The target is the DNA repair protein RadC from Zymomonas.

Target sequence: MKLSLAISDRQESRHHRGCVRCLEDAIGLFEWRFVGLKIEQVHIAYMTSEGNILAVIGENVGDHLMSYLDVRNILRHAIILSADSLIVAHNHPSGDPTPSYMDKETTRRLALVTRMAGIQLIDHLIFANKKCQSFHSIGLL

Starting antibody Fv, numbered sequentially along each chain: VH: QVQLVQSGAEVKKPGASVKVSCKASGYGSFFFNIHWVRQAPGQGLEWMGYISISDGKTKYNEKFRGKATMTSDTSASTAYMELSSLRSDDTAVYYCARIQIPFYAFVYWGQGTTVTVSS VL: DIVMTQSPSTLSASVGDRVTITCKASQDIERELAWYQQKPGKAPKLLISDASKLQSGVPSRFSGSGSGTEFTLTISSLQPDDFATYFCQQSKSLPFTFGQGTKLEIK

All structures and changes in binding described here are computed predictions, not measurements.

## Trial 1: heavy-chain K57→Y

Heavy-chain K57 forms a salt bridge with target E24. Does the K57→Y variant bind less well than the starting design?

Yes, it is predicted to bind far less well, and no reliable binding pose emerges. Tyrosine has no positive charge to offer E24, which may explain the loss.

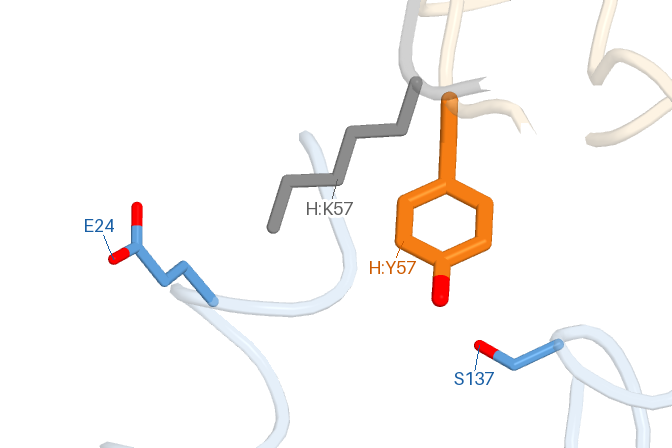
Heavy-chain K57→Y near target E24 and S137, with the old side chain gray, the new one orange and target residues blue. Dashes in these pictures mark polar contacts in a single prediction; the description keeps to bonds found in a majority of the models.

## Trial 2: light-chain D50→E

Light-chain D50 pairs with target R108 but also lies near the negatively charged target E105. Is D50→E harmful or helpful?

Harmful, according to the prediction, so the starting design stays. The new contacts are uncertain, but since the charge is unchanged, glutamate's extra length may fit poorly here.

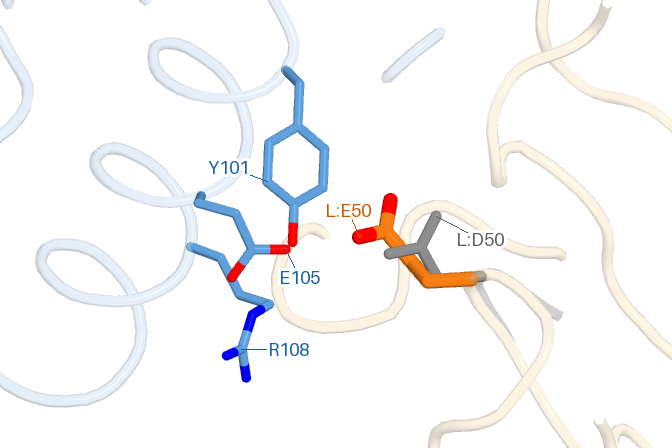
Light-chain D50→E with target Y101, E105 and R108.

## Trial 3: heavy-chain P102→L

In CDR-H3, heavy-chain P102 rests against target R108 and hydrogen-bonds to it through its own backbone. Does P102→L weaken the interaction?

No, the modelled interaction tightens, and the replacement is carried forward. Leucine lies against A111, L112 and R115 on a target helix, where it probably buries more nonpolar surface. Elsewhere, light-chain D50 gains a hydrogen bond to target Y101, while heavy-chain F30 loses touch with target E50.

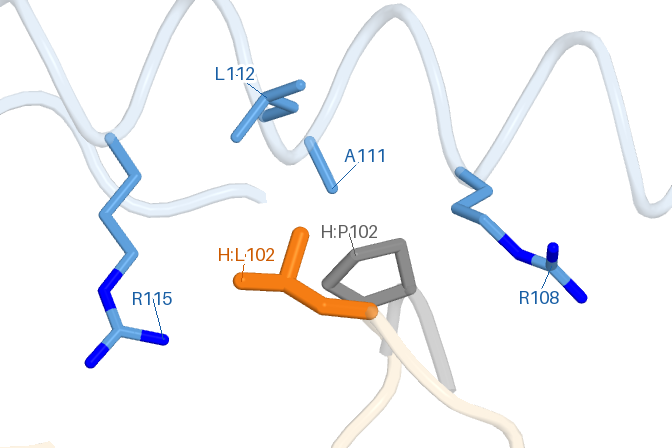
Heavy-chain P102→L with target R108, A111, L112 and R115.

## Trial 4: heavy-chain N33→Y

Heavy-chain N33 hydrogen-bonds to the backbone of target H136 and L141, and to the H136 side chain. Where does N33→Y stand relative to the best design so far?

Far behind in predicted binding, with no dependable pose. A bulky ring probably cannot reproduce the small amide's close hydrogen bonds.

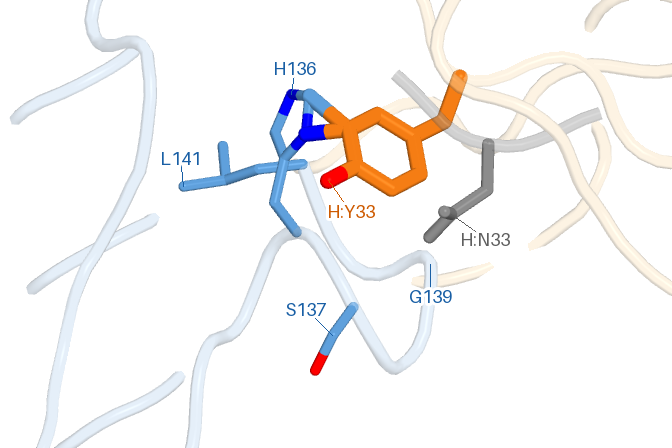
Heavy-chain N33→Y with target H136, S137, G139 and L141.

## Trial 5: heavy-chain N33→R

Arginine now takes the place of the same asparagine beside target H136 and L141. What does N33→R do to the strength of the complex?

It weakens the predicted complex greatly and leaves its arrangement unclear. Arginine and tyrosine can both donate hydrogen bonds, so size and geometry seem to be what matter here.

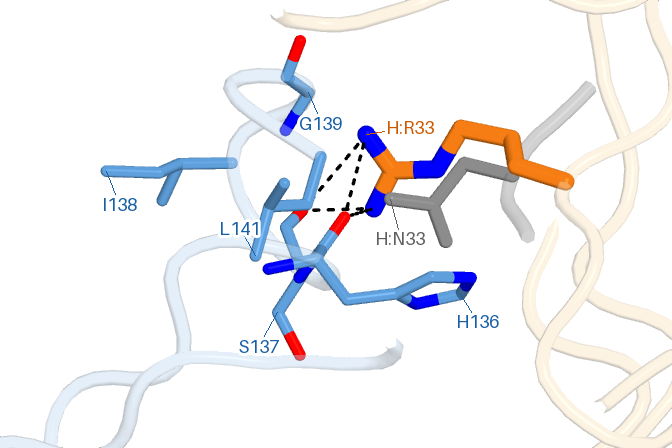
Heavy-chain N33→R with target H136, S137, I138, G139 and L141.

## Trial 6: heavy-chain F30→E

In the best design so far, heavy-chain F30 leans on target R21. Is binding gained or reduced with F30→E?

Predicted binding is sharply reduced, and the variant cannot be placed with confidence. An acid near arginine looks attractive, but any attraction apparently fails to make up for the ring's broad nonpolar surface.

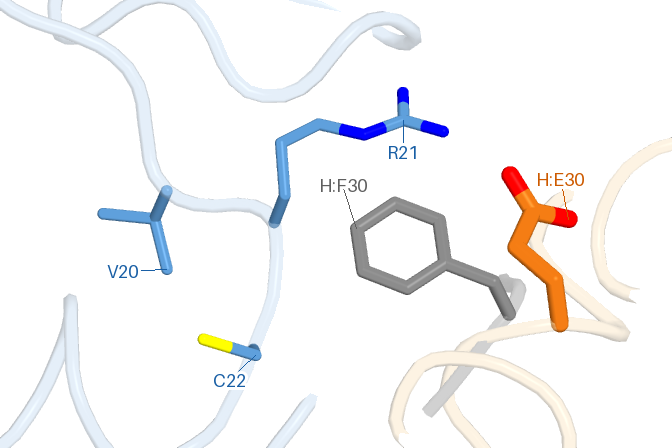
Heavy-chain F30→E with target V20, R21 and C22.

## Trial 7: heavy-chain H35→Q

Heavy-chain H35 sits against G139 in a target loop. Does the H35→Q variant bind less well than the best design so far?

Yes, far less well in the prediction, which settles on no clear pose. The modest contact with glycine does not by itself explain so large a loss.

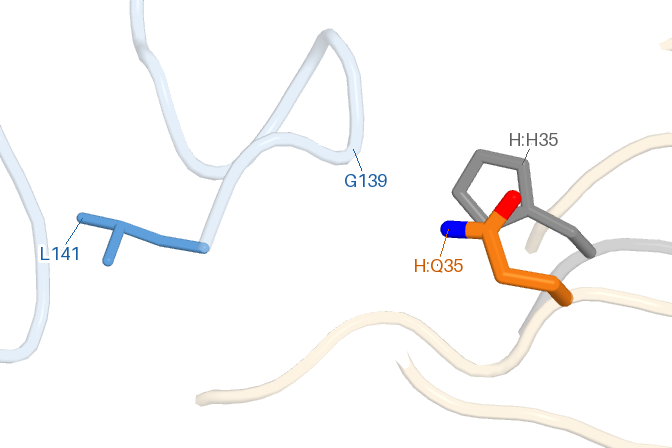
Heavy-chain H35→Q with target G139 and L141.

## Trial 8: heavy-chain Y104→L

Heavy-chain Y104 nestles among target K104, R108, F135 and L140, and hydrogen-bonds to the backbone of that lysine. Is Y104→L harmful or helpful?

Very harmful, the calculation suggests. The new contacts are unresolved, but leucine has neither the hydroxyl nor the ring, so both hydrogen bonding and packing probably suffer.

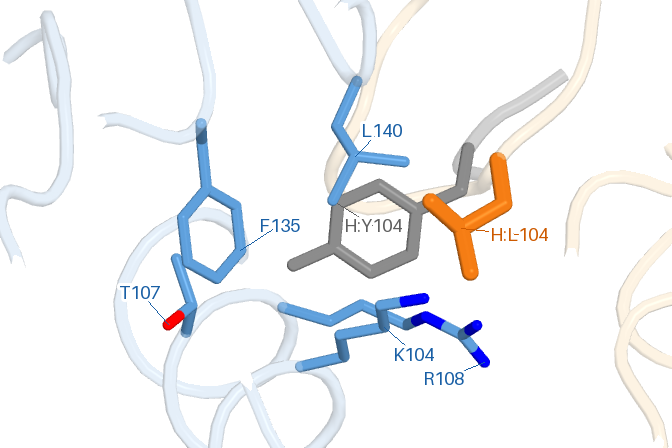
Heavy-chain Y104→L, overlaid on the earlier design's pose, with target K104, T107, R108, F135 and L140.

## Trial 9: heavy-chain H35→S

This replacement puts a small serine where heavy-chain H35 meets target G139. Does H35→S weaken the interaction?

Yes, the predicted interaction is much weaker, with no trustworthy structure to inspect. Since neither glutamine nor serine will do, the histidine ring may help shape the antibody's own binding surface.

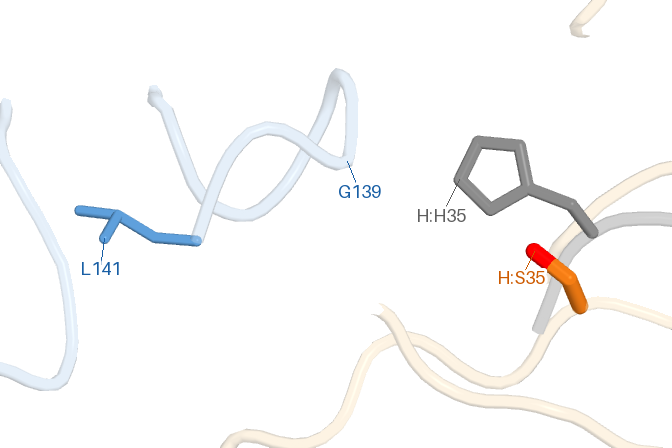
Heavy-chain H35→S with target G139 and L141.

## Trial 10: heavy-chain S54→W

Heavy-chain S54, in CDR-H2, only grazes target R21. Where does S54→W stand relative to the best design so far?

About level in predicted binding, so it is not kept. Tryptophan reaches target V20, R21, C22, I122, D123 and H136, and hydrogen-bonds to the R21 backbone. However, heavy-chain F31 loses contact with target C22 and D123, and heavy-chain H35 with target G139. The gains and losses may simply cancel.

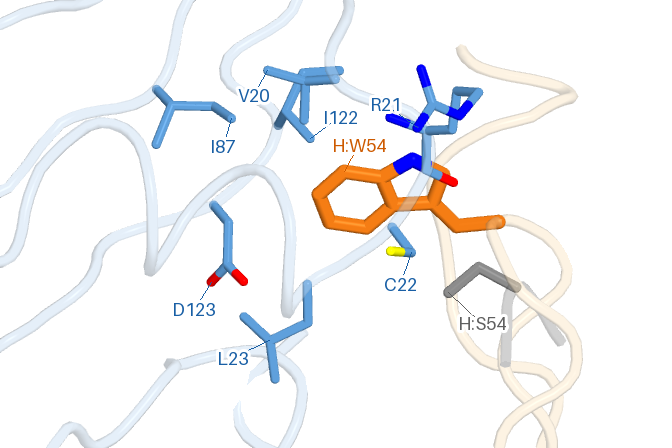
Heavy-chain S54→W with target V20, R21, C22, L23, I87, I122 and D123.

## Trial 11: light-chain E32→W

Light-chain E32, in CDR-L1, lies against target K104 and forms a salt bridge with it. Is binding gained or reduced with E32→W?

Computed binding is greatly reduced, and the pose is uncertain. A large neutral ring probably deprives the lysine of its charge partner and may crowd it too.

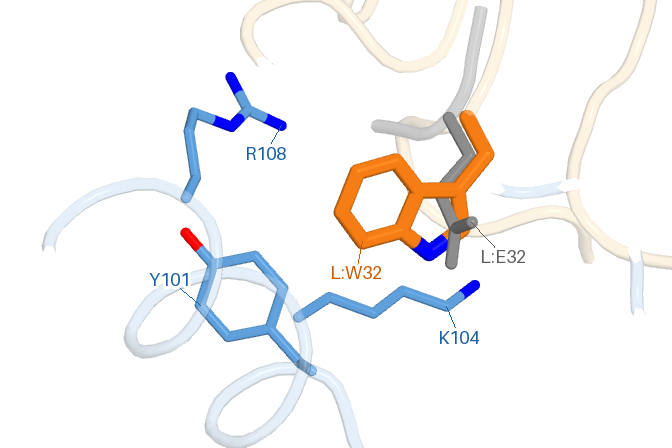
Light-chain E32→W with target Y101, K104 and R108.

## Trial 12: heavy-chain F31→W

Heavy-chain F31, in CDR-H1, touches target R21, C22, L23, I122 and D123. Does the F31→W variant bind less well than the best design so far?

No, it is predicted to bind better, and W31 joins L102 in the heavy chain. Tryptophan keeps those contacts, adds target V20 and H136, and hydrogen-bonds to D123. Its larger ring and NH group seem to suit this partly polar patch, outweighing contacts lost elsewhere with target I138 and Y101.

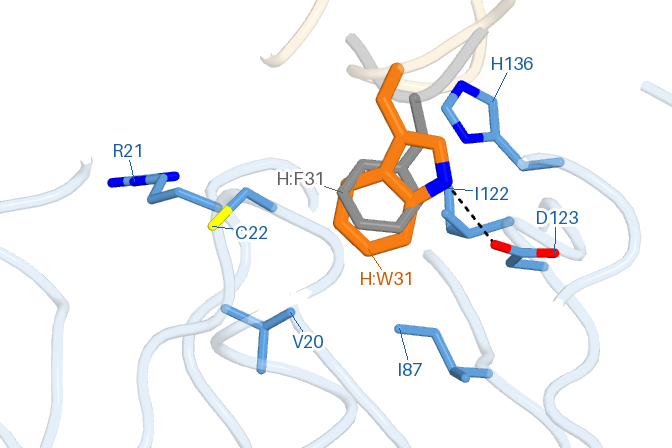
Heavy-chain F31→W with target V20, R21, C22, I87, I122, D123 and H136.

## Trial 13: heavy-chain F30→Q

Heavy-chain F30 still rests on target R21, now next to the new tryptophan. Is F30→Q harmful or helpful?

Strongly harmful in the prediction, with no convincing pose. Neutral glutamine fares badly just as glutamate does, which points to the missing ring more than to charge.

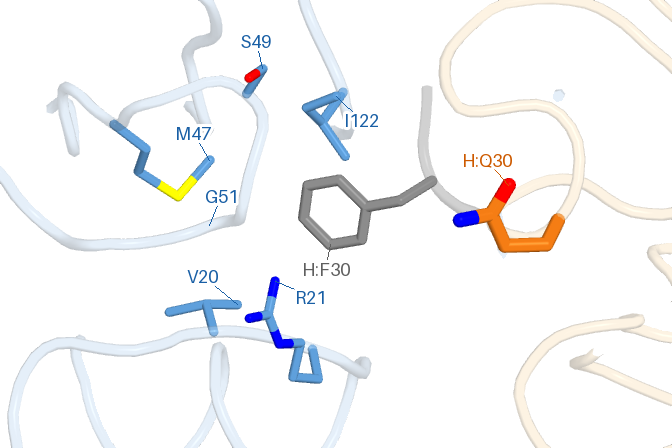
Heavy-chain F30→Q, overlaid on the earlier design's pose, with target V20, R21, M47, S49, G51 and I122.

## Trial 14: heavy-chain Q100→D

Heavy-chain Q100, in CDR-H3, makes only glancing contact with target R115. What does Q100→D do to the strength of the complex?

It strengthens the modelled complex greatly and is kept. Aspartate forms a salt bridge with R115, the likely source of the gain. Heavy-chain Y27 also meets target Q120, while target H136 trades hydrogen bonds with heavy-chain N33 and S52 for one with the heavy-chain W31 backbone.

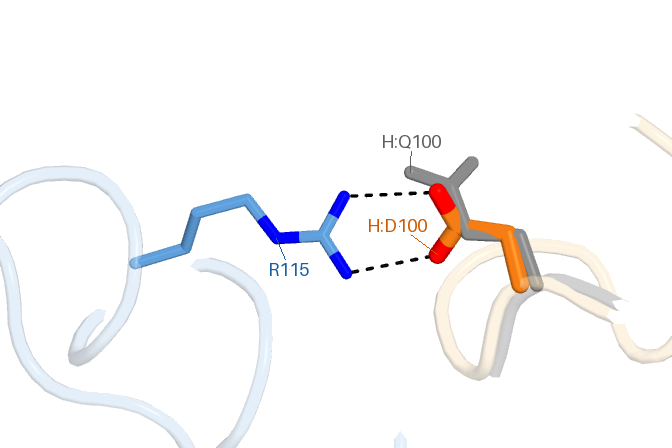
Heavy-chain Q100→D with target R115.

## Trial 15: heavy-chain W31→N

Heavy-chain W31 covers target V20 through L23, I122, D123 and H136, hydrogen-bonding to the last two. Does W31→N weaken the interaction?

Yes, the predicted interaction weakens, so tryptophan stays. Asparagine retains only the I122 contact and the bond from its own backbone to H136, and heavy-chain I101 loses touch with target L121. The small amide seems unable to span the patch.

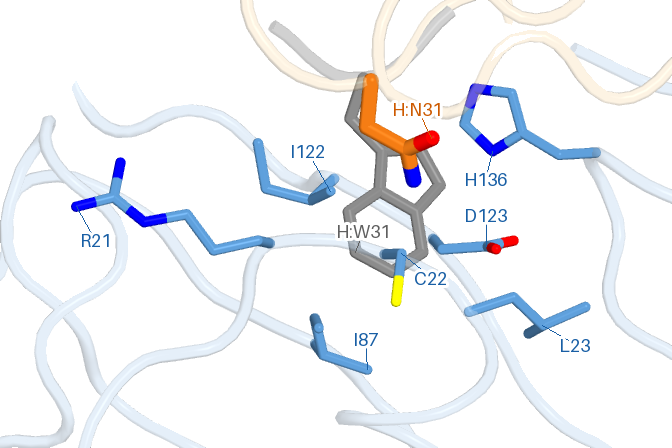
Heavy-chain W31→N with target R21, C22, L23, I87, I122, D123 and H136.

## What the predictions favor

The best design overall carries heavy-chain F31→W + Q100→D + P102→L. It is predicted to bind far better than the start, and its interface is modelled with confidence.

Final sequence: VH: QVQLVQSGAEVKKPGASVKVSCKASGYGSFWFNIHWVRQAPGQGLEWMGYISISDGKTKYNEKFRGKATMTSDTSASTAYMELSSLRSDDTAVYYCARIDILFYAFVYWGQGTTVTVSS VL: DIVMTQSPSTLSASVGDRVTITCKASQDIERELAWYQQKPGKAPKLLISDASKLQSGVPSRFSGSGSGTEFTLTISSLQPDDFATYFCQQSKSLPFTFGQGTKLEIK

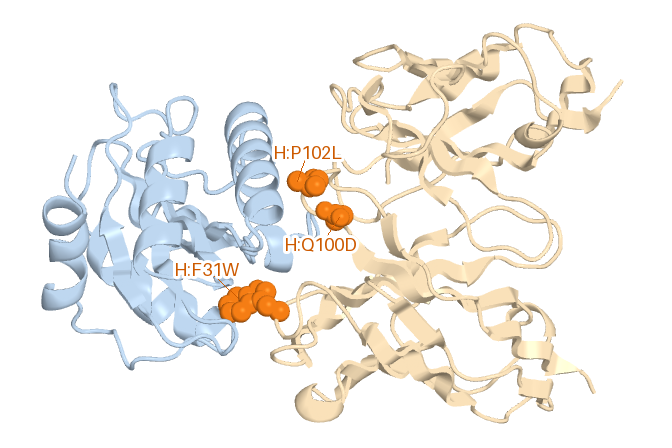
The whole final complex, with the target pale blue, the binder pale orange and side chains that differ from the start as orange spheres.

Along the target helix bearing K104, R108 and R115, the predictions favor acidic partners: light-chain E32, light-chain D50 and heavy-chain D100, respectively. Beside these charges they favor leucine at heavy-chain 102 for nonpolar packing, and tyrosine at heavy-chain 104 for packing plus a hydrogen bond.

Against the target loops around R21 and I122, they favor aromatic rings, with phenylalanine at heavy-chain 30 and tryptophan at 31. Near target H136 through L141, they favor keeping the compact heavy-chain N33 and the ring of heavy-chain H35. Heavy-chain 57 does better as lysine than as tyrosine.

The predictions argue against trading salt bridges for aromatic bulk, lengthening heavy-chain N33 or light-chain D50, and removing rings from the interface. Extra contact alone, as with tryptophan at heavy-chain 54, need not improve predicted binding when neighboring residues lose theirs.